Engineer: The target is a transcriptional repressor from Chloroflexota, or possibly one domain of it: MSVVSTIDRKSELIHALEDIGCRVTGPRVEIIQEISTLEGSFTAEDINTRLPALGRATIFRTIKLLQDTQKLCKTVLFDGTVRYSLDTGFHHHHLICVKCGDIKEMRSMELERVLRVAAKKIPDQVVGHSLEIYRICSNCS

The starting design is an 80-residue minibinder: LRRIIISIIIWRRFRRWITRIYNRLTKTTQELKLWYEEMKQNPDDDGDDDNDFEEIEQQYRQTLRRWRIMRRIYRRVVRR

Folding the sequences together gives this model.
């Protein structure tokens, strides 16, 4: 993670809120700052833990607004946990630990090629996909 | 005797899986309930549509439904 990459993410998220007509308040900037520094996925509780002075409604509202701008992707895990991750413009392939819920992003050009071939057989406009692989991570083995 | 031992091992593994899933769903349900109740009492009064409250309510109700299903399975399989 680089400081330049974090600054670019922060600016992008702020502009996304401004583009939909949302006020970019001090608390919302704090939340966006924390989201911009996180690697991988996070929960609303992760943000609450990092910013305990902010109300839960303010945190959840900001996350919802960022979802509305399509800058966050939502993933619902098998245990009911809802996790969010920054949308980088790539298709989201996740490795999910069935024991601890650890999520890692996975990129495979082979899988992308297979999915692209399959998508050509679909007569409708394909707007995206997601793929989740459930495994037991090395920490839980 | 061998089939009985194998059945006991499979049954214990299944019960462990059910217990793990039930415990995780219980934790998640409790956390979502806390978020739901706190947001209900302390709404963000910025004049927006109430889509964020509907979202947390939906998350809570969906997880609660899954928890209730799992609780019935847990009671039948683990606590019997």
């Amino acid at each position: 993670m680089s400081v330049v990459s974090t600054i670019d993410r922060k600016s992008e998220l702020i502009h996304a809120l401004e583009d939909i007509g949302c006020r970019v308040t001090g608390p919302r900037v704090e939340i966006i700052q924390e989201i911009s520094t996180l690697e991988g996925s996070f929960t609303a509780e992760d943000i609450n833990t990092r910013l305990p002075a902010l109300g839960r409604a303010t945190i959840f509202r900001t996350i919802k607004l960022l979802q509305d701008t399509q800058k966050l992707c939502k993933t619902v895990l098998f245990d009911g946990t809802v996790r969010y991750s920054l949308d980088t413009g790539f298709h989201h392939h996740h490795l999910i630990c069935v024991k601890c819920g650890d999520i890692k992003e996975m990129r495979s050009m082979e899988l992308e090629r297979v999915l692209r071939v399959a998508a050509k057989k679909i007569p409708d406009q394909v707007v995206g996909h997601s793929l989740e692989i459930y495994r037991i991570c090395s920490n839980c083995s | 005797l061998r089939r009985i031992i194998i059945s006991i091992i499979i049954w214990r593994r299944f019960r462990r899986w059910i217990t793990r899933i039930y415990n995780r769903l219980t934790k998640t349900t409790q956390e979502l309930k806390l978020w739901y109740e706190e947001m209900k009492q302390n709404p963000d009064d910025d004049g927006d549509d109430d889509n964020d409250f509907e979202e947390i309510e939906q998350q809570y109700r969906q997880t609660l439904r899954r928890w209730r299903i799992m609780r019935r399975i847990y009671r039948r399989v683990v606590r019997r």

Where do they meet?

Analyst: The binder uses two helices and the acidic loop between them. Its W35, M39, I56 and Q59 gather around target F60, while its acidic residues pair with target R28, R56, R61 and K74. Earlier in helix 1, binder I21, R24, L25 and T28 lie along the target loop containing F78 and D79. All structures and outcomes here are computed predictions, with no assay behind them.

Engineer: With the starting design as the reference, what does L25Y/D52N/I56L/R66L do?

Analyst: Predicted binding is reduced. In the reference, binder L25 rests against target D79, D52 against R61 and I56 against F60, while R66 is peripheral. The variant cannot be placed reliably, so its contacts offer no explanation.

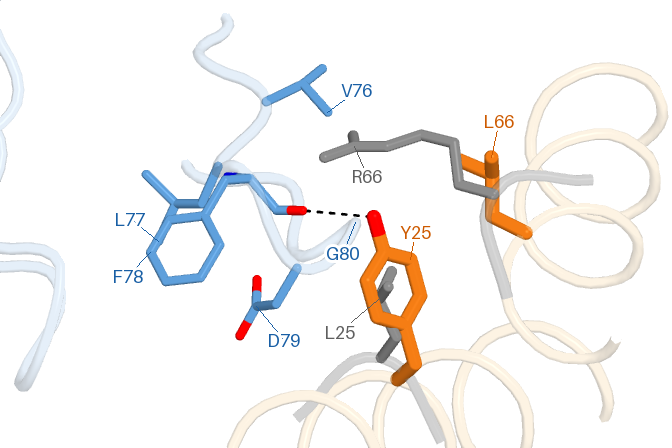
L25Y and R66L near target V76, F78 and D79, with old side chains gray, new ones orange and target residues blue. Only one of the repeated predictions is pictured each time, with dashes for its possible hydrogen bonds; the text counts only contacts that most of the models share.

Engineer: And L32H/D52A?

Analyst: It is far superior by the score and becomes the reference. Binder H32 stays marginal, like the leucine. A52 keeps the aspartate's contact with target R61 and adds K64. Binder M39 shifts from target R56 to R61, and N42's backbone hydrogen-bonds to R61, though binder R24 loses its bond to target K99. A small side chain at 52 may let this region settle closer, but neither change is isolated.

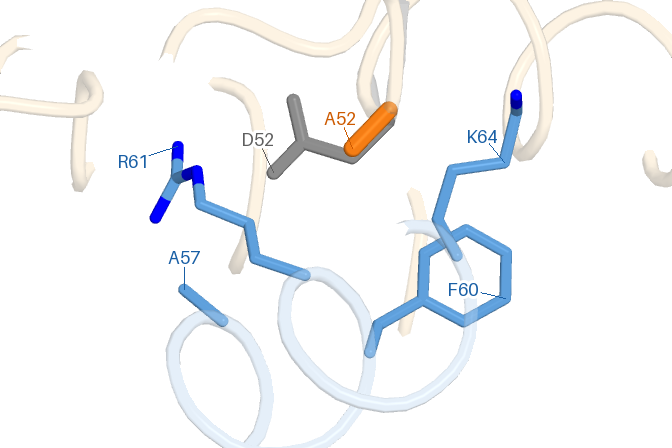
D52A beside target F60, R61 and K64.

Engineer: What about R20T/W35F/I56M/R66K?

Analyst: Predicted binding is improved, and this is the new reference. Binder F35 retains target A44, R56 and F60, gives up N48 and I59, and touches E45 without tryptophan's hydrogen bond. M56 still meets target F60, while T20 and K66 only graze the surface. Binder W17 and R24 gain target F78, and E31 gains E45. That added packing may help, though no single change can be credited.

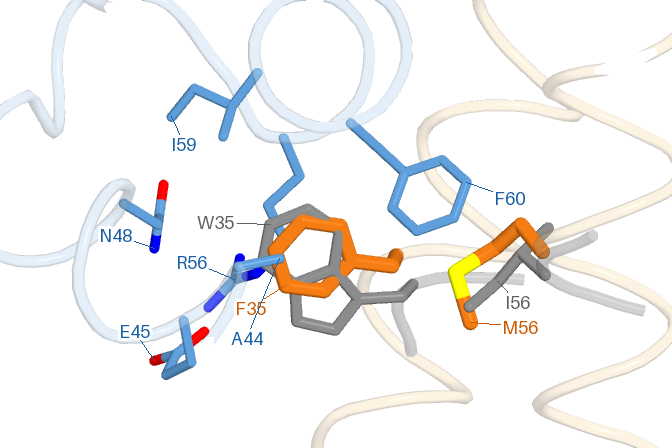
W35F and I56M with target A44, E45, R56 and F60.

Engineer: How does I21V/R24H/E38V/M39Q fare?

Analyst: By the score it is far inferior, and no dependable pose emerges. In the reference, binder I21 touches target F78, M39 touches F60, and R24 and E38 form salt bridges with target D79 and R56. Weakening both charge pairing and nonpolar packing is a plausible cause.

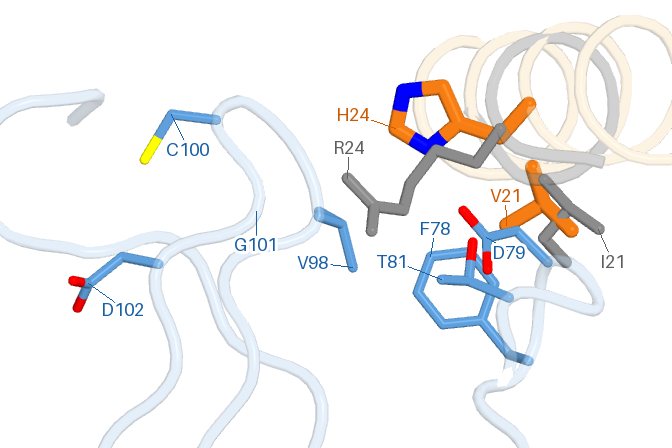
R24H and I21V near target F78, D79 and G101.

Engineer: What happens with L34A/E38D?

Analyst: Predicted binding is essentially unchanged, so the reference stays. Binder A34 touches target R56, as leucine does. The shorter D38 loses the R56 salt bridge but hydrogen-bonds to the backbone of both R56 and A57, which may compensate.

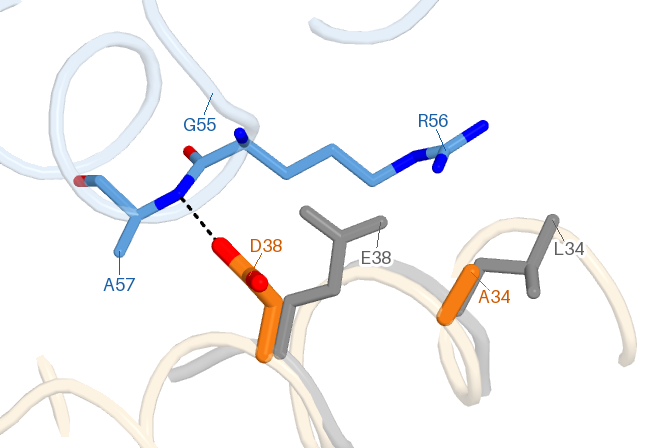
E38D and L34A beside target G55, R56 and A57.

Engineer: And the step with T20Q/L25R/M39V/A52V?

Analyst: Predicted binding is greatly reduced. Reference residues L25, M39 and A52 lie against target D79, F60 and R61, respectively, but the variant has no trustworthy placement. Valine favors helices less than methionine or alanine does, which could contribute.

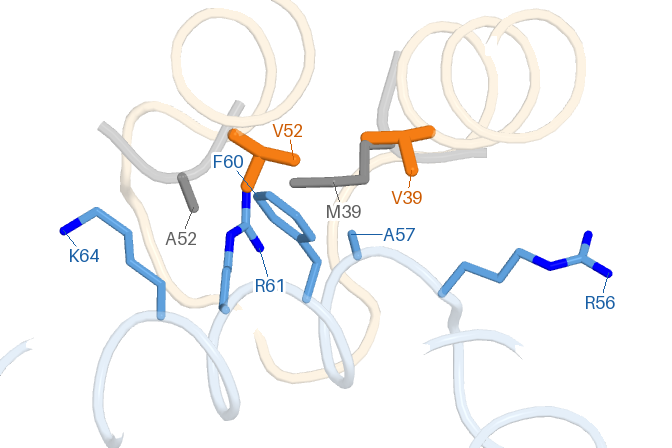
M39V and A52V with target A57, F60, R61 and K64.

Engineer: What does I21M/E38D give?

Analyst: The score is about level, and neither change is kept. Binder M21 only brushes target F78, where isoleucine sits snugly, and R24 loses F78 too. D38 again trades its salt bridge for a backbone hydrogen bond. Some loosening around target F78 seems tolerable.

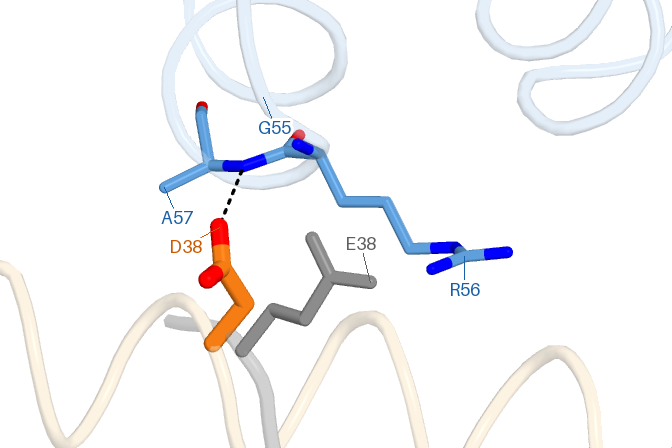
E38D next to target G55, R56 and A57.

Engineer: How about E38D/Q59I?

Analyst: Predicted binding is about the same, leaving the reference in place. Binder D38 behaves as before. I59 keeps glutamine's contacts with target F60 and V82 but cannot hydrogen-bond to Y84. That bond appears dispensable here, perhaps offset by a new salt bridge from binder E55 to target K64.

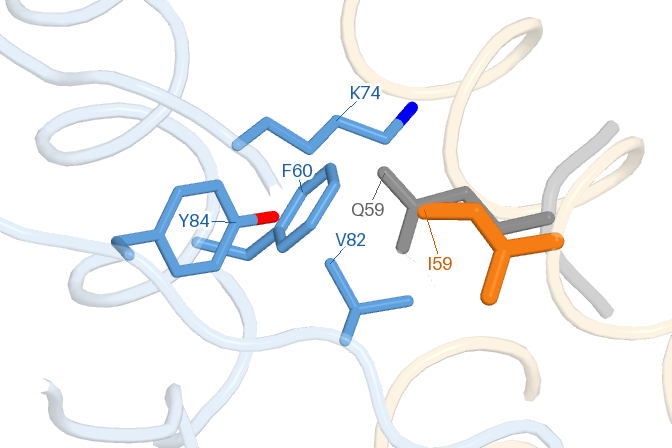
Q59I among target F60, K74, V82 and Y84.

Engineer: And L25S/L34A/E38D/T63S?

Analyst: It is roughly equal by the score and is not adopted. Binder S25 loses most of leucine's contact with target D79, A34 and D38 stay on target R56, and position 63 remains marginal. Binder W17 and R24 let go of target F78, while K66 gains a hydrogen bond to the target's L77 backbone. These shifts may balance out.

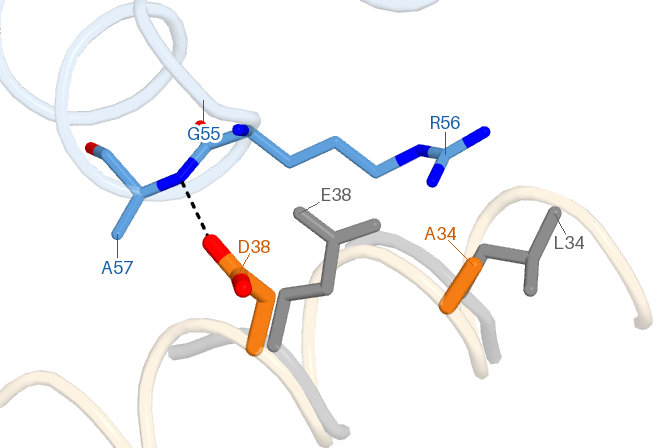
E38D and L34A facing target G55, R56 and A57.

Engineer: What comes of R24Y/N51I?

Analyst: Predicted binding is sharply reduced. Binder R24 lies against target F78, D79, G101 and I103, pairing with D79's charge and hydrogen-bonding to G101's backbone. Tyrosine keeps only packing against D79. Binder D46 also loses its salt bridge to target R28. Position 51 hardly reaches the target either way, so losing arginine is the likelier cause.

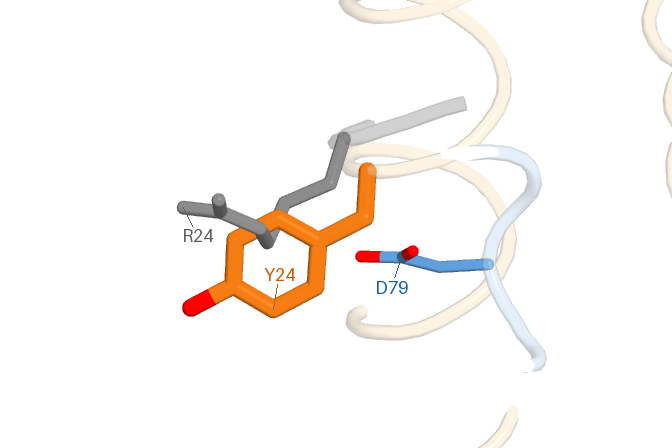
R24Y beside target D79, with the old binder laid onto the new pose.

Engineer: What about R24K/A52V?

Analyst: This variant is far inferior by the score. Binder K24 touches target D79 and bonds to K99's backbone, but lacks the salt bridge and the F78, G101 and I103 contacts. V52 adds target F60, while binder E55 and Q59 lose it. Charge alone may be insufficient at 24, or valine may crowd its neighbors; this step cannot separate the two.

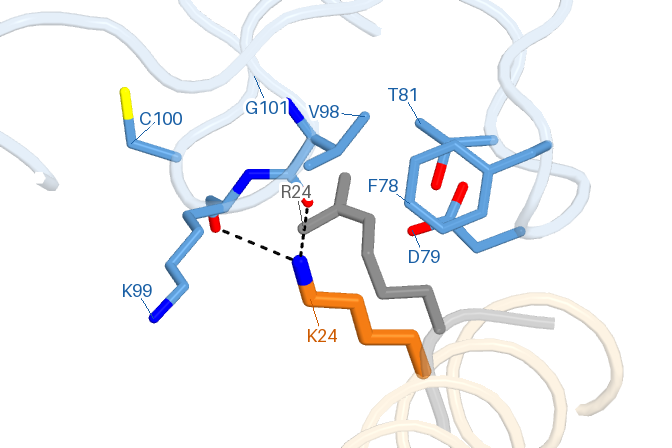
R24K with target F78, D79, K99 and G101.

Engineer: And R24A/E55R?

Analyst: Predicted binding is much reduced. Binder A24 retains only a contact with target D79. R55 exchanges the salt bridge with target K74 for one with D68 and bonds to Q67, but puts positive charge near K64. Binder Q59 also loses target F60 and Y84. Either change could be costly.

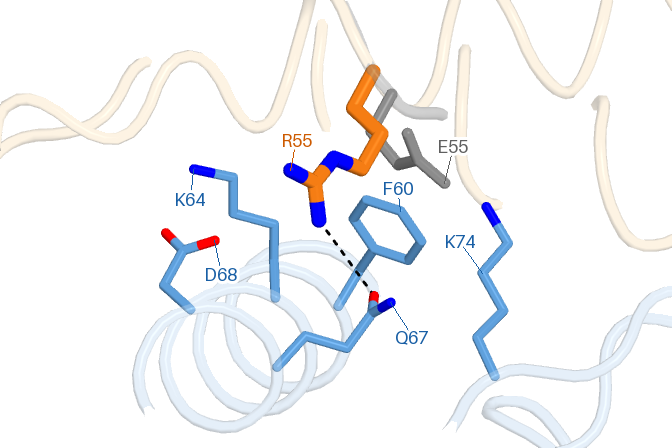
E55R among target K64, Q67, D68 and K74.

Engineer: How does F35L/E38R/E55Q/M56R compare?

Analyst: It scores as far inferior, with no credible bound arrangement. The changes remove the acids that pair with target R56 and K74, and alter the nonpolar side chains against F60. Adding arginines to this already basic surface probably brings repulsion.

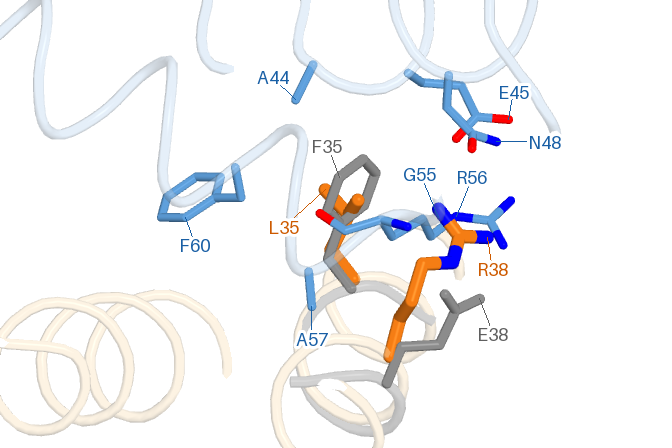
F35L and E38R near target E45, R56 and F60, with the variant laid onto the earlier design's pose.

Engineer: What does E31Y/F35L do?

Analyst: Predicted binding is reduced. Binder L35 keeps target R56 and F60 but loses phenylalanine's contacts with A44 and E45. Y31 keeps target E45 and adds R56. Leucine may fill this patch less well than an aromatic ring, although the tyrosine could also contribute.

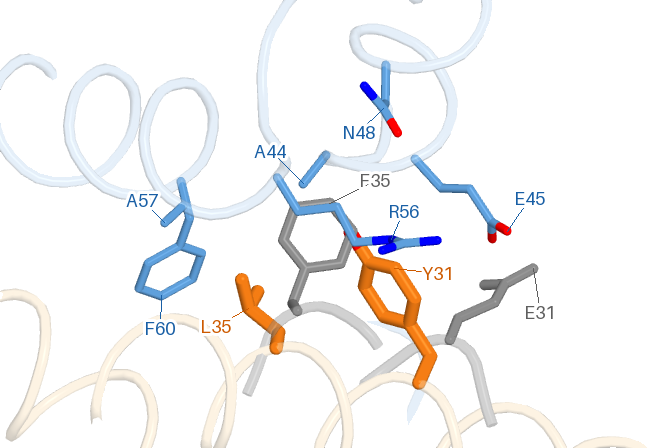
F35L and E31Y with target A44, E45, R56 and F60.

Engineer: And L25P/E31R?

Analyst: The result is far inferior by the score. Reference residues L25 and E31 touch target D79 and E45, but the variant's position is too uncertain to compare. Proline lacks the backbone hydrogen a helix needs, so it may distort helix 1 right beside binder R24.

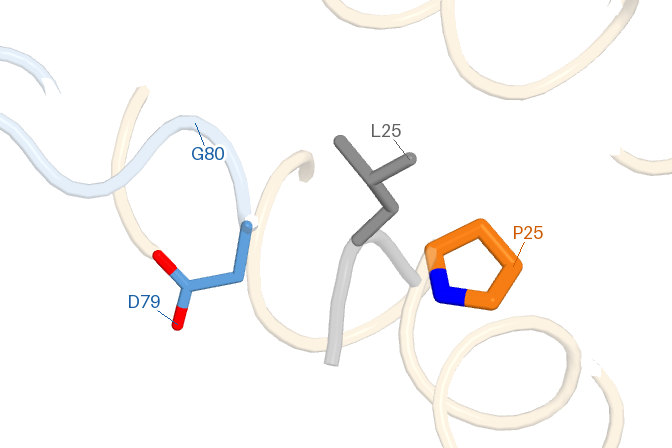
L25P near target D79 and G80, with the variant laid onto the earlier design's pose.

Engineer: What about F35Y/M56D/Q59A/K66L?

Analyst: Predicted binding is strongly reduced, and the pose is unresolved. Binder F35, M56 and Q59 all meet target F60 in the reference, while K66 is peripheral. Adding a hydroxyl, introducing a charge and shortening a side chain may together spoil that cluster.

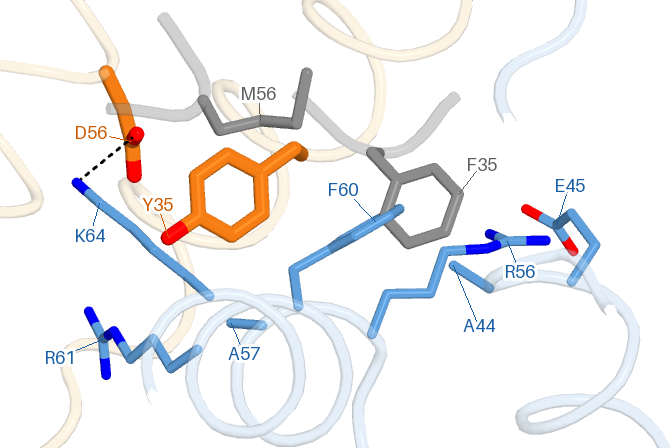
F35Y and M56D around target A44, R56, F60 and R61.

Engineer: Which design is best overall?

Analyst: The one carrying L32H/D52A and R20T/W35F/I56M/R66K. It is far superior to the start by the score, and its interface is predicted with confidence: LRRIIISIIIWRRFRRWITTIYNRLTKTTQEHKLFYEEMKQNPDDDGDDDNAFEEMEQQYRQTLRKWRIMRRIYRRVVRR

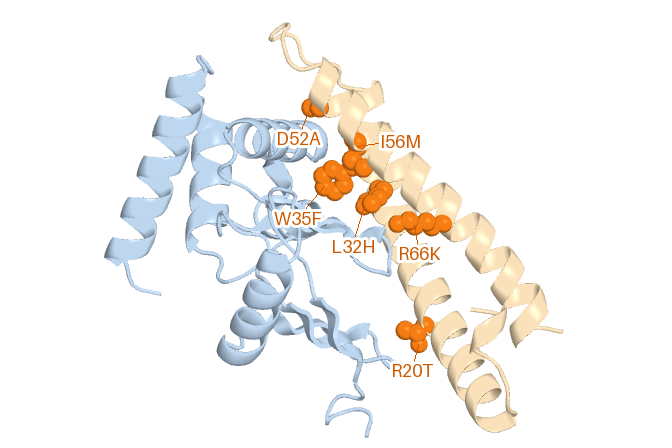
The final complex, with the target pale blue, the binder pale orange and side chains that differ from the start as orange spheres.

Engineer: What does this target want from a binder?

Analyst: The predictions favor arginine at binder position 24, pairing with target D79 and reaching G101's backbone. Every variant replacing it fares far worse, though each carries other changes. They also favor nonpolar packing around target F60 and R61, from phenylalanine at 35, methionines at 39 and 56, and a small alanine at 52. Acidic side chains at binder 38, 55 and in the loop complement the surrounding basic residues.

There appears to be room for methionine at 21, serine at 25, alanine at 34, aspartate at 38 and isoleucine at 59. Judging from combined changes, the predictions argue against positive charge at 38 or 55, either charge at 56, leucine at 35, valine at 39 or 52, and proline within helix 1.